The target was a DUF4242 domain-containing protein from Trebonia.

Target sequence: MADKITYYAIIDDSSSLEHPAGVIRRIENDEREIDEVFSRNLTWEFSSLLYSAEHGDLTNDFTVITEDEATQVIERIRAESVDPE

Starting minibinder: SIMRLLRRVERLANKQFDEYLKYFEPLGVRLTMVIEVEGDSVFVFIVAEYEGEEFRAQVELKEPFSDEHIVEMLRMAFKYLLLKVEEARAARQ

This is the structural model for those sequences.
Amino acid sequence: MADKITYYAIIDDSSSLEHPAGVIRRIENDEREIDEVFSRNLTWEFSSLLYSAEHGDLTNDFTVITEDEATQVIERIRAESVDPE
Amino acid sequence: SIMRLLRRVERLANKQFDEYLKYFEPLGVRLTMVIEVEGDSVFVFIVAEYEGEEFRAQVELKEPFSDEHIVEMLRMAFKYLLLKVEEARAARQ
Repeated sequence: MADKITYYAIIDDSSSLEHPAGVIRRIENDEREIDEVFSRNLTWEFSSLLYSAEHGDLTNDFTVITEDEATQVIERIRAESVDPE
Repeated sequence: SIMRLLRRVERLANKQFDEYLKYFEPLGVRLTMVIEVEGDSVFVFIVAEYEGEEFRAQVELKEPFSDEHIVEMLRMAFKYLLLKVEEARAARQ
């Protein structure tokens, strides 16, 4: 009954696998599939982004990444948000 | 044009917002929505506040999307927020 979580790096024109624009996680179980993005609010939020890409309607690229890689992106986002100077 | 998309999204999103308020208000939830243009997309940001917790959704919409697809994605976002609120309510019992 455990959820399956897959992490995706968001890659746009100004980003790369080494510095992705963001992270999406897809949480699945027998009953539902939920996509969330880690936002600049430092919380996971519902996101339609990956769903739209699967319908061929987006310009972003998405690459499956590991949990550790997702953690690195999340920590970068946290650091950028805490001390903007 | 992006302005035609914005007007379509405003009309569709406001209708969905009004329909879903009936489910959120009895739960003591403050529901708010902001619609913004970013590049060639219209974003709908929705916040559900319950007992000091905030749950958030973002929906990106583009010109080729049909009205039906736009409504479906908005409904997915509102249903997600209801799920999060109900989970928070259950946790407080």

All structures and changes in binding described here were predicted by computation, and none was measured.

The first step, R56K+Q58Y, changed the binder's third strand. Arg56 and Gln58 had made backbone hydrogen bonds to target Phe46, and Gln58 also bonded to target Ser48 and Glu45. Predicted binding deteriorated versus the parent sequence, meaning the best design so far. Both new residues only grazed Phe46, which suggested that the pairing of binder and target strands had come apart.

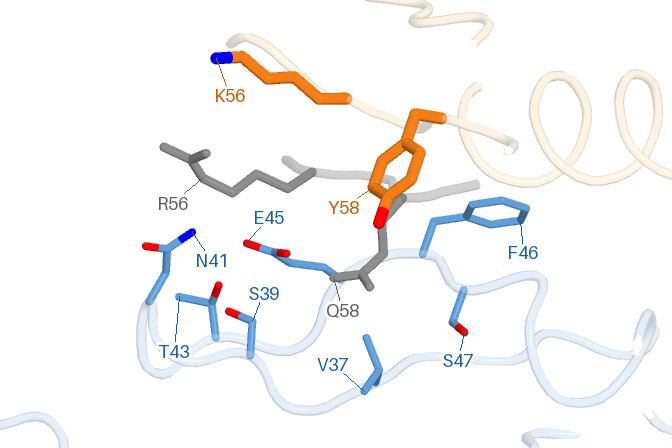
R56K+Q58Y near target Glu45 and Phe46, with old side chains in gray, new ones in orange and target residues in blue. Dashes in these pictures mark polar contacts in a single prediction; the discussion ignores those that don't recur across predictions.

V59N+A77Q replaced binder Val59, in the third strand, and Ala77, in the second helix, both of which rested against target Phe46. In this variant, predicted recognition of the target was far poorer than in the parent sequence. No reliable complex emerged. Polar amides probably suited the aromatic ring badly, though their separate effects were unknown.

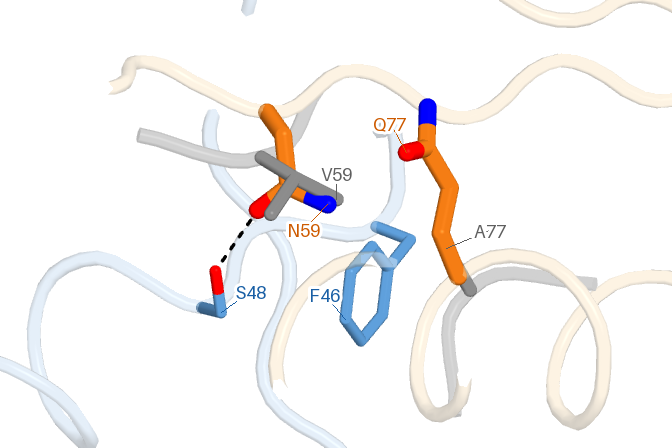
V59N+A77Q beside target Phe46 and Ser48.

Q58E put an acid in place of binder Gln58, which touched target Val37 and Ser47 and hydrogen-bonded to Glu45. What it did was reduce predicted binding. Glu58 lost the hydrogen bonds, including those of its backbone, plausibly because its negative charge repelled target Glu45.

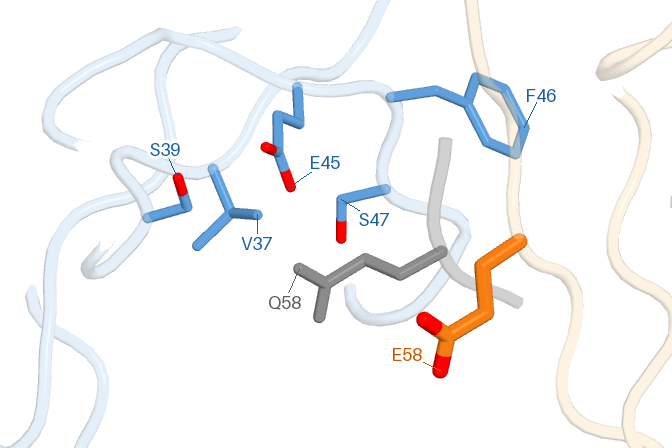
Q58E with target Val37, Glu45 and Ser47.

R56H+M73Q altered binder Arg56, which lay against target Asn41 and Glu45, and binder Met73, which brushed target Phe46, Ser48 and Ser52 from the second helix. The binder bearing both was predicted to stick worse than the parent sequence. Gln73 gained hydrogen bonds to both serines, but His56 lost Asn41 and binder Val59 lost Phe46. The new bonds apparently did not repay those losses.

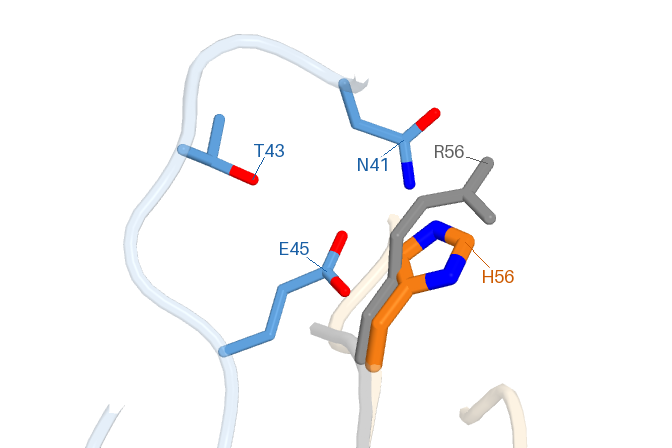
R56H near target Asn41, Thr43 and Glu45.

V59N+M76W changed two binder residues touching target Phe46, with Met76 also reaching target Tyr51. Computed binding deteriorated sharply versus the parent sequence, and the binder could not be placed with confidence. A buried amide, an oversized indole or both may have been responsible.

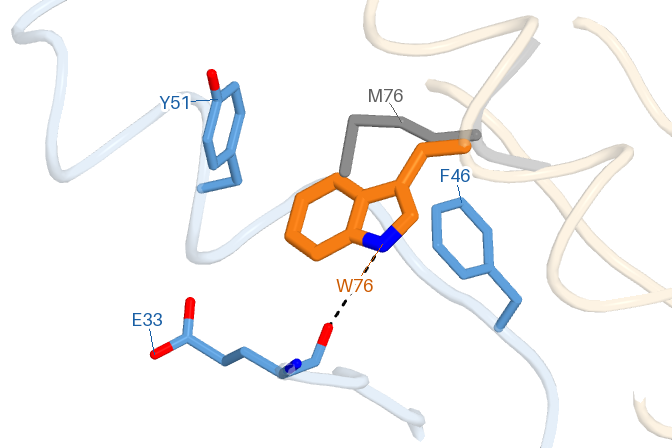
M76W beside target Phe46 and Tyr51.

E60T+H69F replaced binder Glu60, which had a backbone hydrogen bond to target Ser48, and binder His69, which leaned on target His55. Predicted recognition improved, and this variant became the parent sequence. Thr60 kept the bond, added another to target Ser52 and touched target Leu49, while Phe69 spread across Tyr51, Ser52 and His55 of the target helix. Fuller coverage of that helix was the likely benefit, although neither mutation was tried alone.

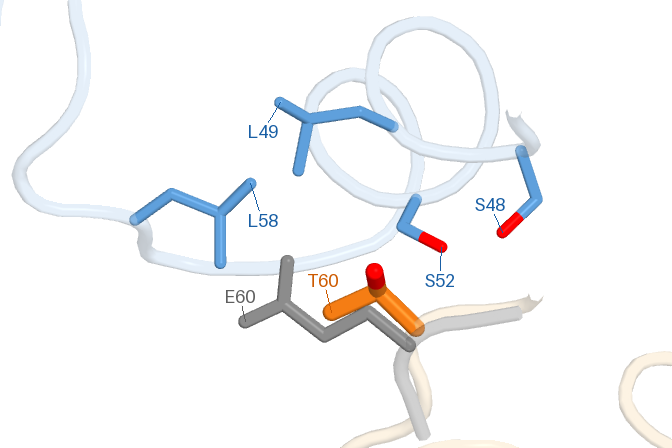
E60T among target Ser48, Leu49 and Ser52.

V59Q+Y80A changed binder Val59, now only lightly in contact, and binder Tyr80, which lay against target Ile34, Glu36 and Phe46 and hydrogen-bonded to Glu36. The effect was to reduce predicted binding greatly. Ala80 reached only Phe46, while Gln59 met target Ser48 and binder Lys84 formed a salt bridge with Glu36. Losing the tyrosine probably outweighed those gains, though Gln59 may have contributed.

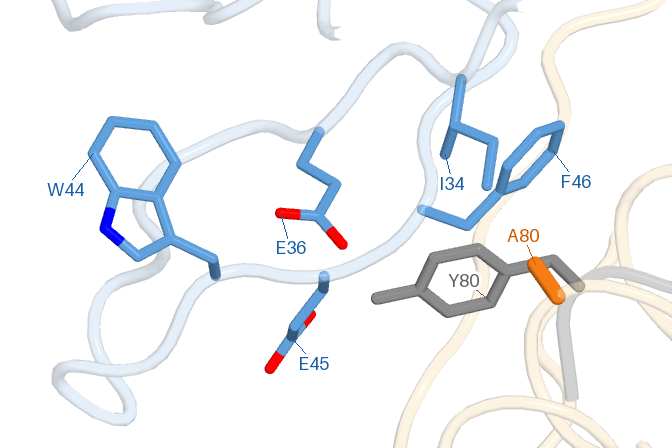
Y80A facing target Ile34, Glu36 and Phe46.

Q58M+L83F exchanged binder Gln58, whose side chain met target Val37 and Glu45, and binder Leu83, which touched target Arg32. This binder was expected to stick worse than the parent sequence. Met58 preserved the backbone pairing but lost Val37 and the Glu45 hydrogen bond, and Phe83 found no partner beyond Arg32. The missing amide seemed the likelier cause.

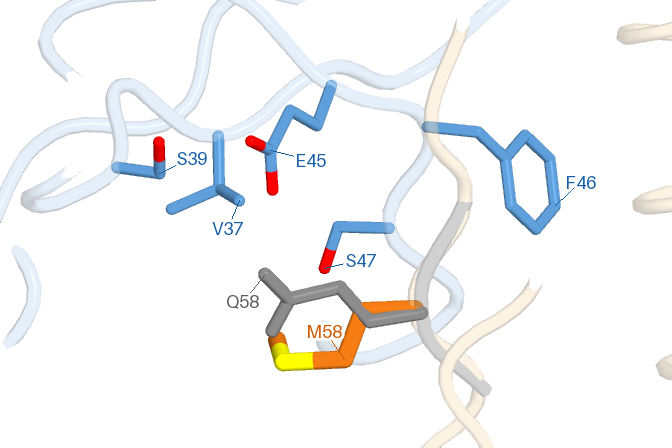
Q58M near target Val37, Glu45 and Phe46.

M73D introduced a charge where binder Met73 now sat against target Ser48 and Tyr51. Modelled binding deteriorated versus the parent sequence. Asp73 hydrogen-bonded to target Ser52 but gave up both earlier contacts. Together with the glutamine tried there, this suggested that nonpolar contact was worth more at this position than bonds to the serines.

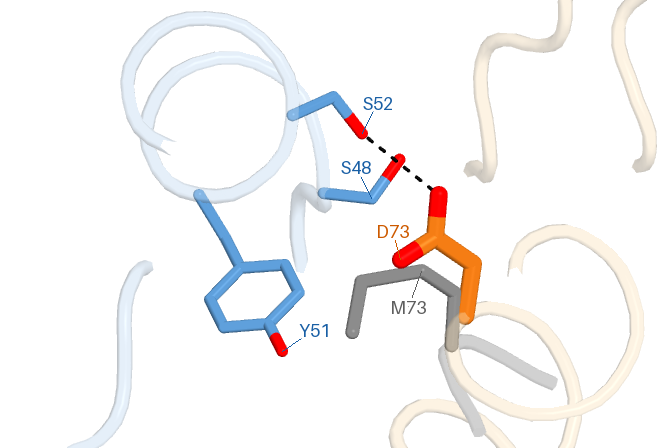
M73D with target Ser48, Tyr51 and Ser52.

L61A shortened binder Leu61, a third-strand residue with no lasting target contact. In this variant, predicted recognition was about equal to that of the parent sequence, which was retained. Ala61 also stayed clear of the target. Binder Thr60 lost its bond to target Ser52 and binder Phe65 left target His55, so those contacts appeared dispensable.

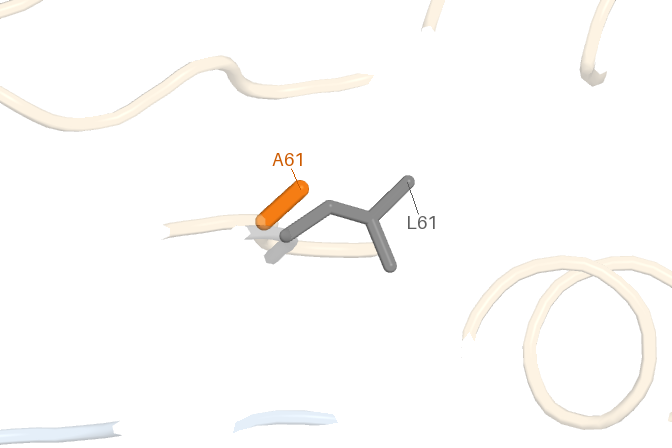
L61A, with no target residue close enough to draw.

A77Y+Y80W enlarged binder Ala77 and Tyr80, both next to target Phe46, with Tyr80 also bonded to target Glu36. What the pair did was cut predicted binding severely. No trustworthy bound arrangement was found, perhaps because the larger rings left too little room for Phe46.

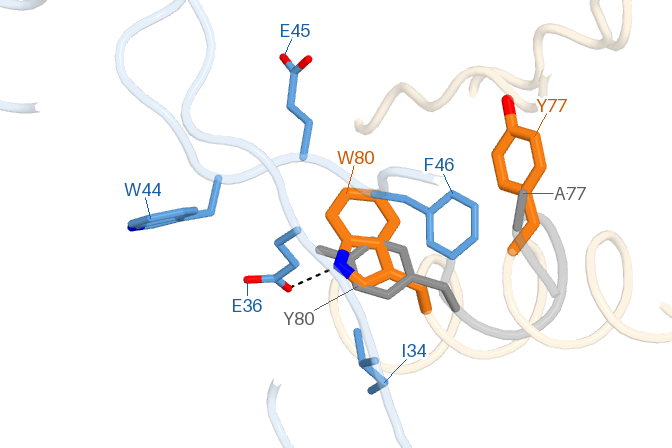
A77Y+Y80W near target Ile34, Glu36 and Phe46.

R56S+F65T trimmed binder Arg56, which contacted target Asn41, Glu45 and Phe46, and the binder loop residue Phe65, which lay on target Ser52 and His55. The resulting binder was predicted to stick far worse than the parent sequence. Ser56 still touched Glu45 but lost its backbone bond, Thr65 only skimmed His55, and binder Gln58 no longer bonded to Glu45. The hold on both the target's strand and its helix seemed to have loosened.

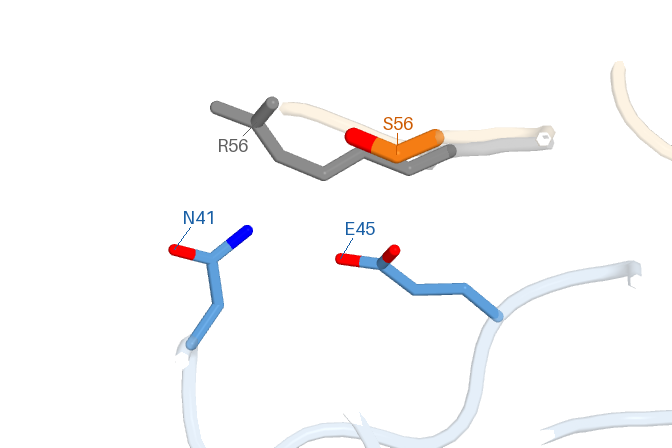
R56S beside target Asn41 and Glu45.

A77M lengthened binder Ala77, whose methyl group met target Phe46. Computed binding fell steeply versus the parent sequence, and no convincing complex formed. This single mutation pointed to a tight space, since even a flexible, nonpolar side chain was apparently too large.

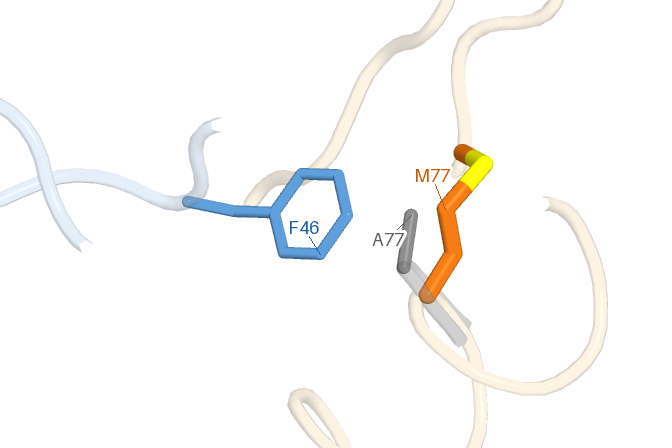
A77M next to target Phe46.

K84N removed the charge of binder Lys84, a second-helix residue in faint contact with target Glu36. Predicted recognition was poorer than in the parent sequence. Asn84 had no persistent partner, and binder Lys62 slipped off target Leu58. The lysine may have supplied an electrostatic attraction to Glu36 without needing close contact.

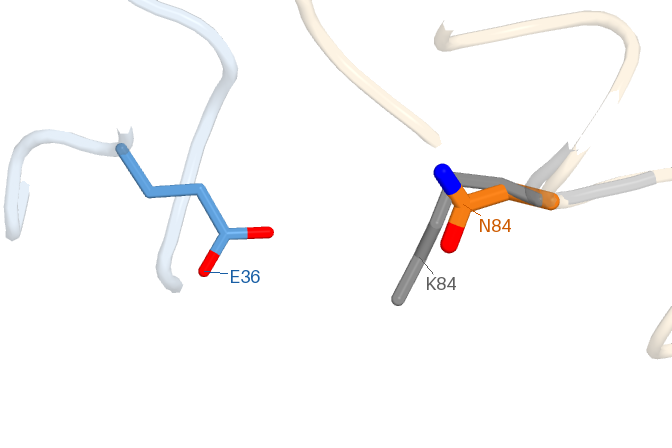
K84N near target Glu36.

R56H+M76I changed binder Arg56, alongside target Asn41 and Glu45, and binder Met76, which bridged target Phe46 and Tyr51. Together the mutations greatly reduced modelled binding. His56 again kept its backbone bond and lost Asn41, while Ile76 reached only Phe46 and binder Phe69 also lost Tyr51. The shorter, branched isoleucine probably could not span the two rings, though its share of the loss was not isolated.

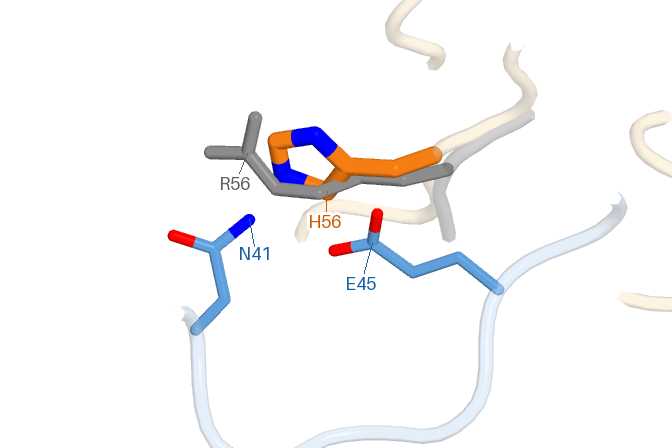
R56H with target Asn41 and Glu45.

A57M+K62V replaced binder Ala57, which faced target Phe46 from the third strand, and binder Lys62, a loop residue touching target Leu58. The binder bearing them was expected to stick far worse than the parent sequence. Its position on the target could not be established. Crowding of Phe46 by Met57 was plausible, but an effect of Val62 could not be excluded.

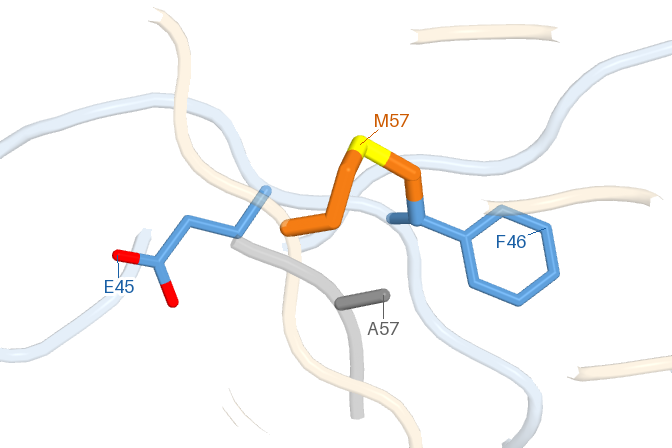
A57M beside target Glu45 and Phe46.

F69E swapped an acid for binder Phe69, the ring covering target Tyr51, Ser52 and His55. Predicted binding deteriorated versus the parent sequence. Glu69 made no stable contact, and binder Phe65 lost His55 as well. This supported the idea that the target helix favored a broad, nonpolar partner here.

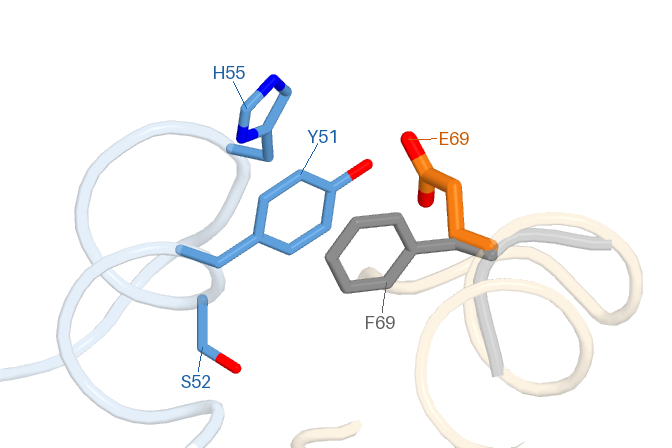
F69E facing target Tyr51, Ser52 and His55.

E25K+V47T altered Glu25 in the binder's first helix and Val47 in its second strand, neither in regular contact with the target. Computed recognition was roughly equal to that of the parent sequence, and the mutations were not kept. Both new residues remained off the interface. Binder Lys62 picked up target Asp57 without evident benefit.

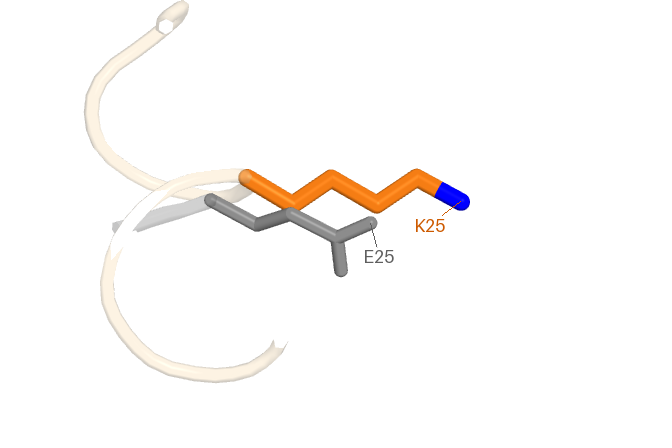
E25K, with no target residue near enough to show.

M73L substituted leucine for binder Met73, which rested on target Ser48 and Tyr51. What it did was boost predicted binding, and it was carried forward. Leu73 kept both partners, and neighboring binder Glu72 now touched and hydrogen-bonded to Tyr51. Binder Thr60 and Phe65 lost the same contacts that had seemed dispensable with L61A. The more compact leucine may have let the two helices settle together more favorably.

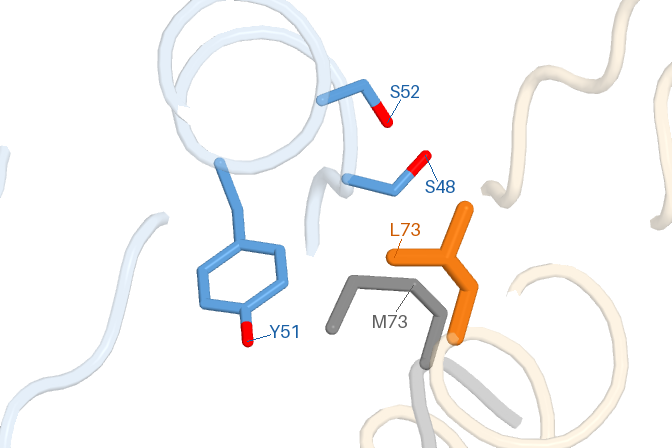
M73L among target Ser48, Tyr51 and Ser52.

The best design overall carried E60T+H69F+M73L and was predicted to bind far better than the starting minibinder, with a confidently modelled interface.

Final sequence: SIMRLLRRVERLANKQFDEYLKYFEPLGVRLTMVIEVEGDSVFVFIVAEYEGEEFRAQVTLKEPFSDEFIVELLRMAFKYLLLKVEEARAARQ

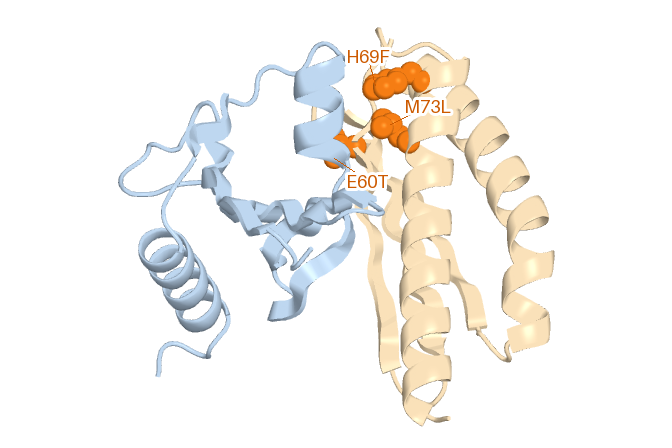
The final complex, with the target in pale blue, the binder in pale orange and the side chains changed by E60T+H69F+M73L as orange spheres.

The predictions favored a binder that paired its third strand with the target backbone at Phe46 and Ser48, using Arg56 and a neutral, hydrogen-bonding Gln58 beside target Glu45. Around the target's Phe46 ring they favored small binder residues at Ala57 and Ala77, a long Met76 that also reached target Tyr51, and Tyr80 bonded to target Glu36, with the binder's positive Lys84 nearby. Against the target helix, the preferred binder residues were an aromatic Phe69 and a nonpolar Leu73, accompanied by Thr60, whose own contribution was not isolated.

The predictions disfavored acids at binder positions 58, 69 and 73, extra bulk at 77, and trading nonpolar contact for hydrogen bonds at 73. Polar residues at 59 and shorter ones at 56 also looked best avoided, although they were tried only alongside other mutations.